The target is a restriction endonuclease type II-like domain-containing protein from Thermoactinomycetaceae: MAKFIVQFRRDRDYLIWIGMYLKQLFQTKRFPDWQRIKCSRSPIQIRLYDALKREGYRVKAEYETCGYQVDLVIKKYRLAIECDGAAFHSSPEQKKRDRKKTAVLSKHGWKVMRFKGWQINKQVEKCVERINEYTSIHRKRWWQK

The starting design is a 77-residue minibinder: GPVDPELAAEFERAVEEDPLEAFDDLNAYFLRAQAALDRGEEPPPRDRAGALVLSRLLSRFRRSLGMEAPPELGPVQ

This is the structural model for those sequences.
């Protein structure tokens, strides 16, 4: 346990999330959703997370890979999902960083999908539909009930 | 039913290797186990093993922080 805490101390966000997890566990006597807790500071990320969970996906939030932190991933399909924040348009510097992140993730085999906040807020089902279209192409049909 | 000790050992090794990644993965098993119990069903063996190991990790973590952990899911009883 002490080793776990020591390895965790270099990442303040993880300590905050662990605290929230334990508080919810203590208050409700039910194990909370760790991935959803990691979304807790981003309403659009929560909204998309919840929609993907309802669709049956196993989703990880704030996933570290390739030197980046990805908003949401679906590891089964190596799908990286980025939720573009509250701004309606990105600065040139943000666009350059986004392109570099996409290029690096793609080089390492990730499929990158990016959704604007307004798409998630107003059309989350269409966001899920795009994801379903991708995963249906890569899904085996052997599981047909 | 009882937890498969080989599955539990697999998860314990994962905790030893990378506690943060293990916690990330084990929570999903616990949630499925909790959902199965909510439906009155016995969770699958892998979900039960993951839930047990997560409960042990949180109990160790809770003791290090001086907090009391509530009873956990884990194996029925």
């Amino acid at each position: 346990m002490a080793k776990f805490i020591v390895q965790f101390r270099r990442d303040r966000d993880y300590l905050i999330w662990i605290g929230m997890y334990l508080k919810q566990l203590f208050q409700t006597k039910r194990f909370p959703d760790w991935q959803r807790i990691k979304c807790s500071r981003s309403p659009i990320q929560i909204r998309l997370y919840d929609a993907l969970k309802r669709e049956g996906y196993r989703v990880k939030a704030e996933y570290e890979t390739c030197g980046y932190q990805v908003d949401l991933v679906i590891k089964k399909y190596r799908l990286a999902i980025e939720c573009d924040g509250a701004a309606f348009h990105s600065s040139p510097e943000q666009k350059k960083r986004d392109r570099k992140k996409t290029a690096v993730l793609s080089k390492h085999g990730w499929k990158v999908m990016r959704f604007k906040g307004w798409q998630i807020n107003k059309q989350v089902e269409k966001c899920v539909e795009r994801i379903n279209e991708y995963t249906s192409i890569h899904r085996k049909r052997w599981w047909q009930k | 039913g009882p937890v498969d000790p080989e599955l539990a050992a697999e998860f314990e090794r994962a905790v030893e290797e990378d506690p943060l990644e293990a916690f990330d993965d084990l929570n999903a098993y616990f949630l499925r186990a909790q959902a199965a119990l909510d439906r009155g069903e016995e969770p699958p063996p892998r979900d039960r093993a993951g839930a047990l190991v997560l409960s042990r990790l949180l109990s160790r973590f809770r003791r290090s922080l001086g907090m009391e952990a509530p009873p956990e899911l884990g194996p029925v009883q």

The site has a hydrophobic side, including target I18, Y21, L22, F31 and W34, and a basic side, including target K38, R58 and K60. The binder's second helix spans both, while its third helix lies against the hydrophobic side. All structures and outcomes here are computed predictions, not measurements. Each variant is built on, and compared with, the incumbent, the best design so far.

## Variant 1: N27H

The second-helix substitution N27H is predicted to weaken binding. Binder N27 hydrogen bonds to target Y21 and to the backbone of target P32 and W34. With histidine, the binder cannot be placed reliably, perhaps because a ring cannot reproduce the bonding geometry of the compact amide.

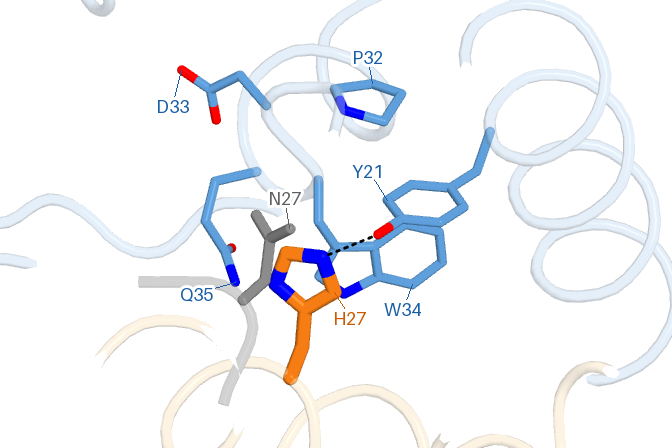
N27H, with the old side chain gray, the new one orange, and target residues including Y21, P32 and W34 blue. These views use one predicted model apiece and draw its polar contacts as dashes; the text counts only contacts that most of the models share.

## Variant 2: P19Y

Predicted binding strength for P19Y seems about level with the incumbent, which stays. Neither side chain touches the target consistently. The binder shifts, losing the salt bridge from its D24 to target K38 and the packing of its L58, at no evident net cost.

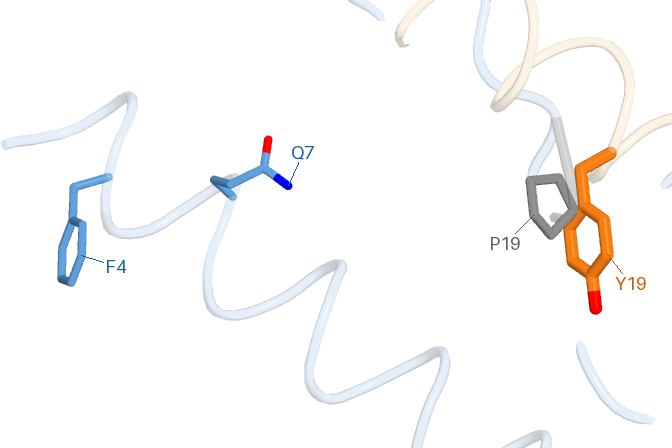
P19Y with target F4 and Q7.

## Variant 3: A28Y

With A28Y, the binder is expected to bind far more tightly. Alanine scarcely reaches target R58, whereas tyrosine lies against it, and aromatic rings are good partners for arginine's flat, charged group. Binder D25 also gains a salt bridge to R58, and binder R32 no longer holds a like charge close to it. These changes apparently outweigh losses that include a hydrogen bond from binder Q34 to the target F31 backbone. A28Y is carried forward.

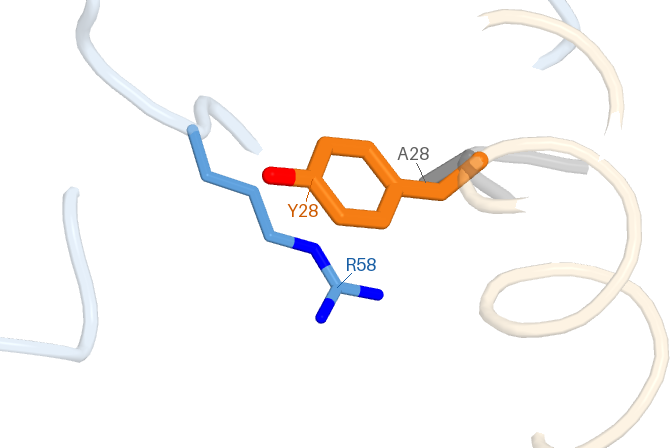
A28Y with target R58.

## Variant 4: Q34W

If the binder undergoes Q34W, the complex is predicted to form far less readily. Glutamine rests against target R30, and tryptophan leaves no dependable bound arrangement. Either the added bulk or the lost amide could be responsible.

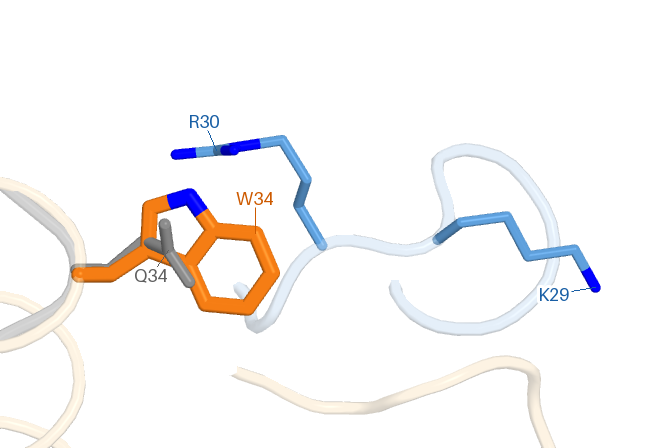
Q34W laid onto the incumbent's pose, with target K29 and R30.

## Variant 5: L31D

The acidic substitution L31D greatly weakens modelled binding. Leucine sits against target P32 and D33, while the variant's placement is uncertain. Aspartate probably both removes nonpolar packing and brings a repelling charge near D33.

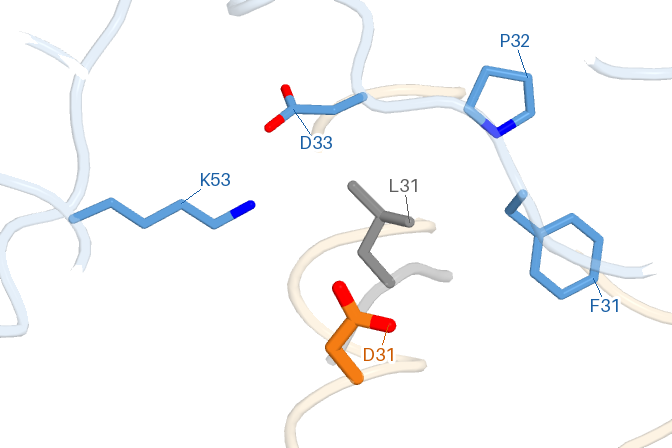
L31D with target F31, P32, D33 and K53.

## Variant 6: N27H/A69L

Computed binding strength for N27H/A69L is far lower than for the incumbent, and no reliable complex emerges. Binder N27 hydrogen bonds to target Y21, P32 and W34, while binder A69, in a loop, has no regular partner. N27H was harmful alone, but the incumbent has since changed, so the larger drop cannot be assigned to A69L.

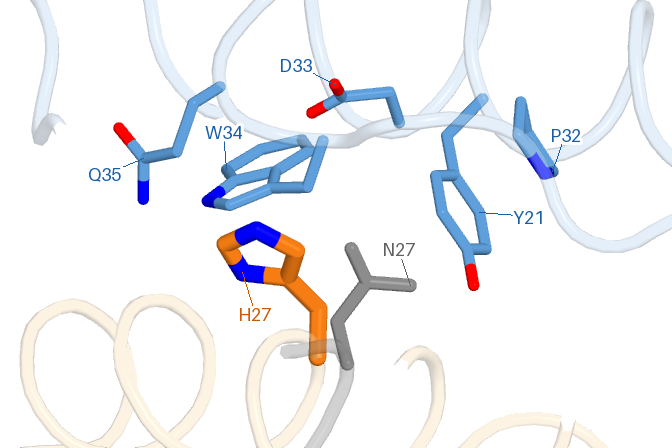
N27H with target Y21, P32, D33, W34 and Q35.

## Variant 7: E21Q

With E21Q, the binder is expected to bind about as tightly, and the incumbent stays. The salt bridge to target K60 fades to a glancing contact. As the binder shifts, its D25 loses the bridge to target R58, but its Q34 regains the bond to the target F31 backbone. Gains and losses may cancel.

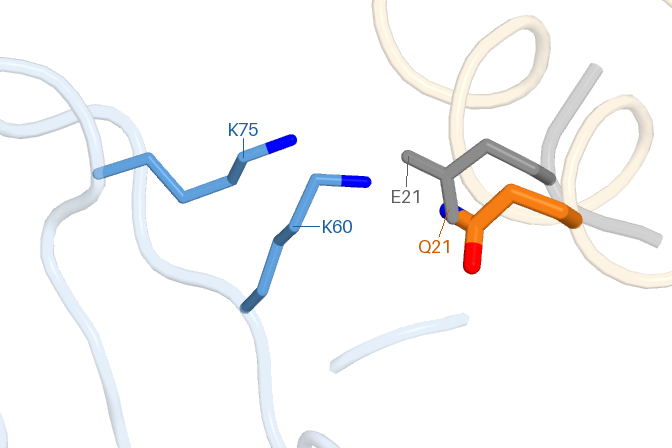
E21Q with target K60 and K75.

## Variant 8: Q34I

After Q34I, the complex is predicted to form much less readily. A branched, nonpolar side chain replaces the glutamine beside target R30, and the binder finds no convincing position. Isoleucine is much smaller than tryptophan, so bulk alone is an unlikely explanation for both results.

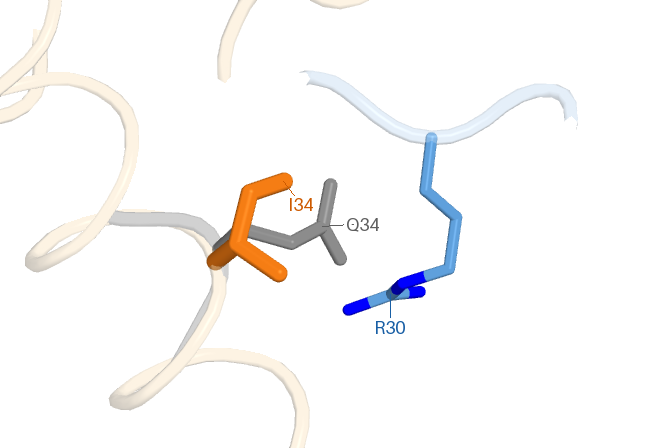
Q34I superimposed on the incumbent's pose, with target R30.

## Variant 9: Q34A

The truncating substitution Q34A sharply weakens predicted binding, again leaving the bound arrangement uncertain. Alanine should not crowd target R30, which suggests that glutamine supplies something the interface needs.

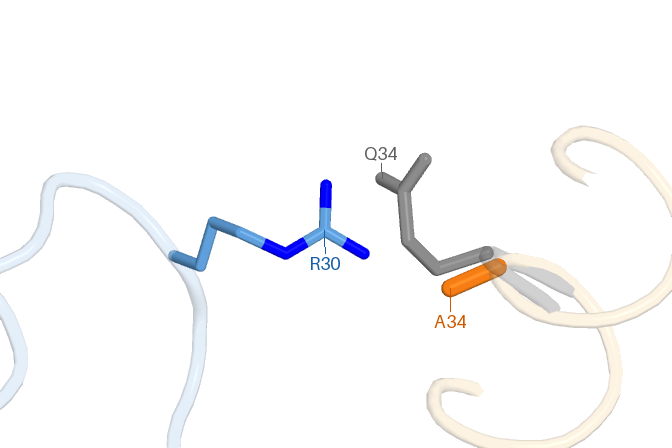
Q34A laid onto the incumbent's pose, with target R30.

## Variant 10: R62L

Modelled binding strength for R62L is far higher than for the incumbent. On the binder's third helix, arginine has no consistent partner, but leucine settles against target L22 and F26. Neighbouring binder F61 also regains contact with target I18. The likely benefit is that a nonpolar side chain covers a hydrophobic patch poorly suited to a charge. R62L joins A28Y in the incumbent.

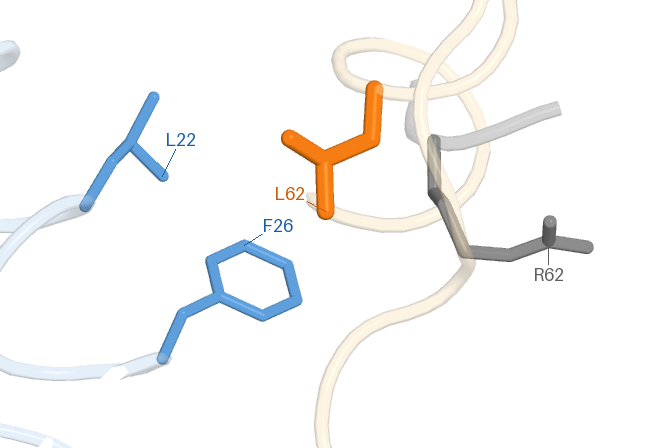
R62L with target L22 and F26.

## Variant 11: Q34M

With Q34M, the binder is expected to bind far less tightly. Glutamine still leans on target R30 in the incumbent, while the variant yields no trustworthy placement. Methionine has similar length and flexibility, so the polar amide, missing from all four replacements, is probably what matters. Its hydrogen bond to the target F31 backbone appears in only some models, however, so the contacts do not fully explain this sensitivity.

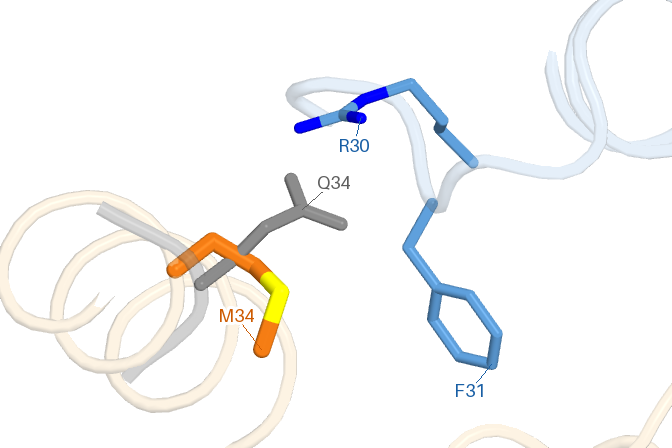
Q34M with target R30 and F31.

## Variant 12: N27F/F30W

If the binder undergoes N27F/F30W, the complex is predicted to form far less readily. Binder F27 touches target Y21 and W34 but cannot make asparagine's hydrogen bonds, and binder F23 loses its hold on both rings. Binder W30 meets target F31 as phenylalanine did. The lost hydrogen bonds are a plausible cause, though neither substitution is tested alone.

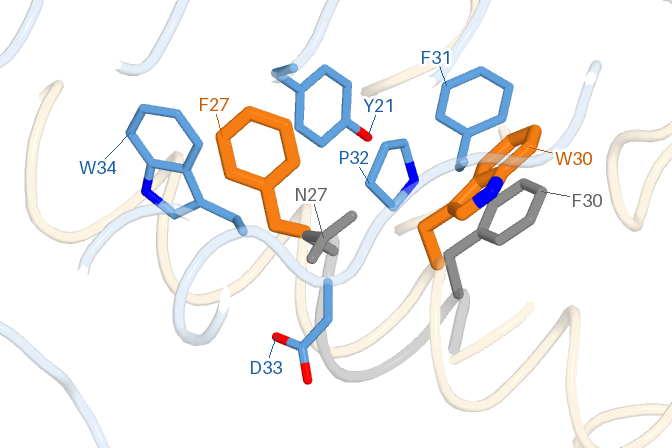
N27F/F30W with target Y21, F31, P32 and W34.

## Variant 13: F30G/P70L

The paired substitution F30G/P70L strengthens predicted binding. Glycine gives up most contact with target F31, while binder loop position 70 trades F31 for target L25. Binder L31 now reaches F31, binder Q34 bonds to its backbone, and binder N27 rests against target Y21. Removing a ring may let the helix settle closer, or leucine may add useful hydrophobic contact, but the effects cannot be separated. Both substitutions are carried forward.

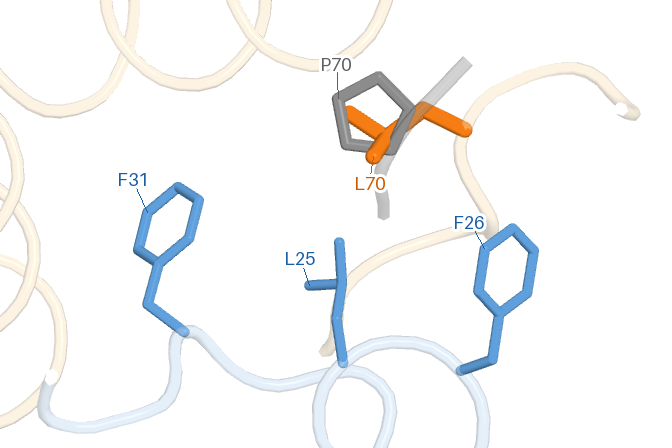
P70L with target L25, F26 and F31.

## Variant 14: D25Q

Predicted binding strength for D25Q seems level with the incumbent, which is retained. The salt bridge to target R58 becomes a hydrogen bond, and other polar contacts rearrange nearby. A neutral polar partner apparently serves here about as well as an acid.

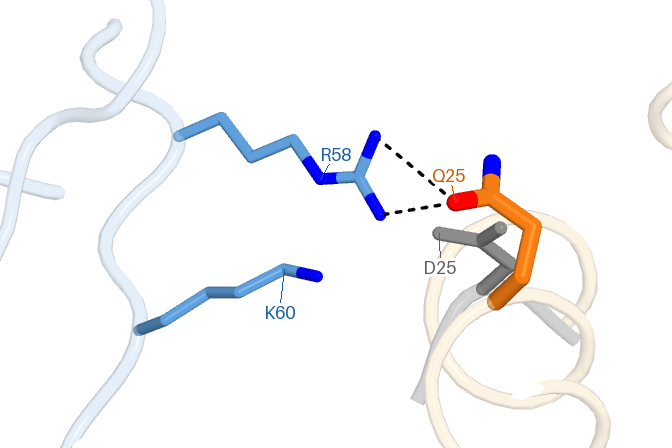
D25Q with target R58 and K60.

## Variant 15: F23L

With F23L, the binder is expected to bind less tightly. Phenylalanine nestles among target F4, Y21 and W34, whereas leucine only grazes W34, and binder P19 and L20 lose contacts too. Leucine seems to lack the reach and flat face that suit this aromatic cluster.

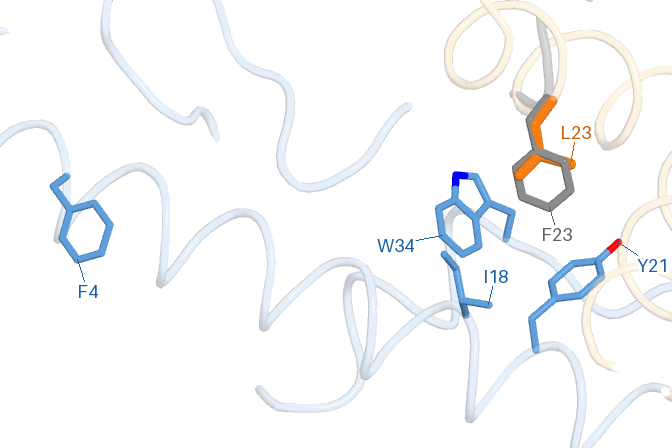
F23L with target F4, I18, Y21 and W34.

## Variant 16: L20W

After L20W, the complex is predicted to form about as readily, so leucine stays. Tryptophan keeps contact with target Y14 and exchanges target F8 for W34, while binder F23 and L57 lose touch with target F4. The larger side chain appears to redistribute packing without improving it.

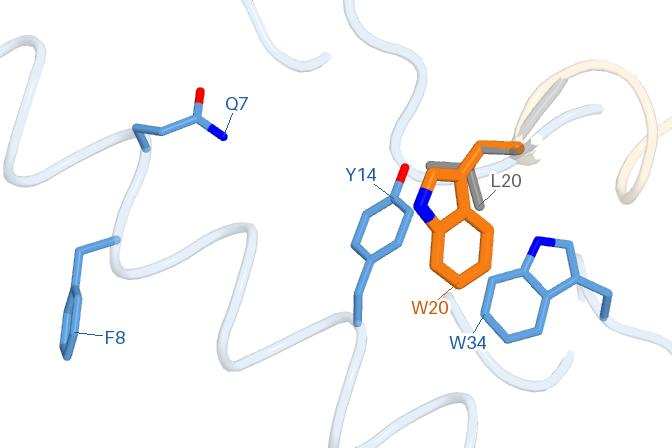
L20W with target Q7, F8, Y14 and W34.

## Variant 17: D24E

The side-chain extension D24E leaves modelled binding essentially as is and is not adopted. Both acids hydrogen bond to target W34 and Q35 and pair with target K38, which probably explains the tie. Glutamate adds packing against W34, while binder E21 loses its bridge to target K60.

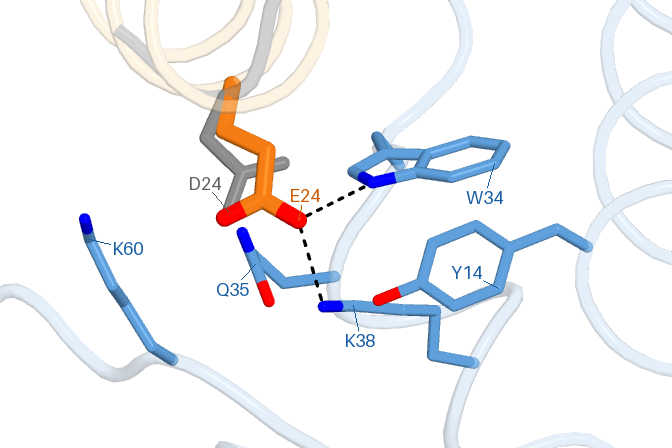
D24E with target W34, Q35, K38 and K60.

## Variant 18: R60K

Computed binding strength for R60K is roughly level with the incumbent, so arginine stays. Either long, basic side chain lies against target M1, suggesting that this contact does not need arginine's particular head group.

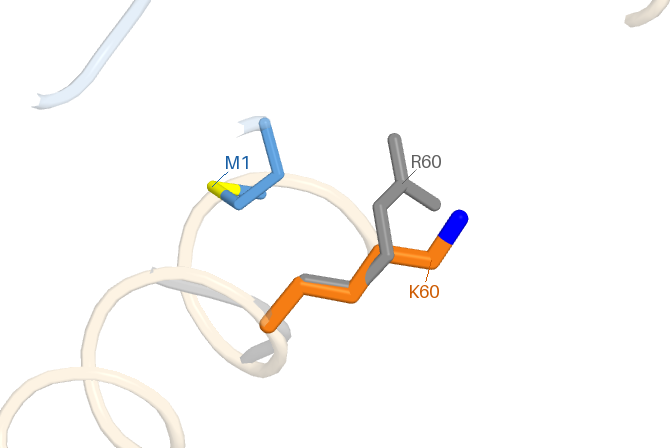
R60K with target M1.

## The best design and its interface

The best design carries A28Y/F30G/R62L/P70L and is predicted to bind far more strongly than the start, with a confidently modelled interface: GPVDPELAAEFERAVEEDPLEAFDDLNYYGLRAQAALDRGEEPPPRDRAGALVLSRLLSRFLRSLGMEALPELGPVQ

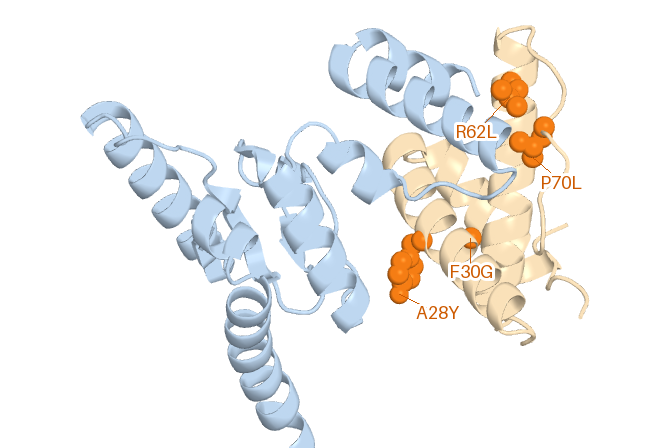
The whole final complex, with the target pale blue, the binder pale orange, and side chains that differ from the start as orange spheres.

On the binder's second helix, the predictions favor two amides: N27 for hydrogen bonds to target Y21 and the P32 and W34 backbone, and Q34 beside target R30 and F31. Around them, they favor aromatic F23 among target F4, Y21 and W34, aromatic Y28 against target R58, and nonpolar L31 by target F31 and D33. On the third helix, they favor nonpolar L62 over target L22 and F26, beside binder F61, which packs broadly but was never varied. Binder G30 and L70 are supported only as a pair.

Binder positions 19, 20, 21, 24, 25 and 60 each tolerate the alternative tried, without gain. The predictions argue against replacing either amide, shrinking binder F23 to leucine, placing an acid at binder position 31, or leaving arginine at position 62 beside the target's hydrophobic patch.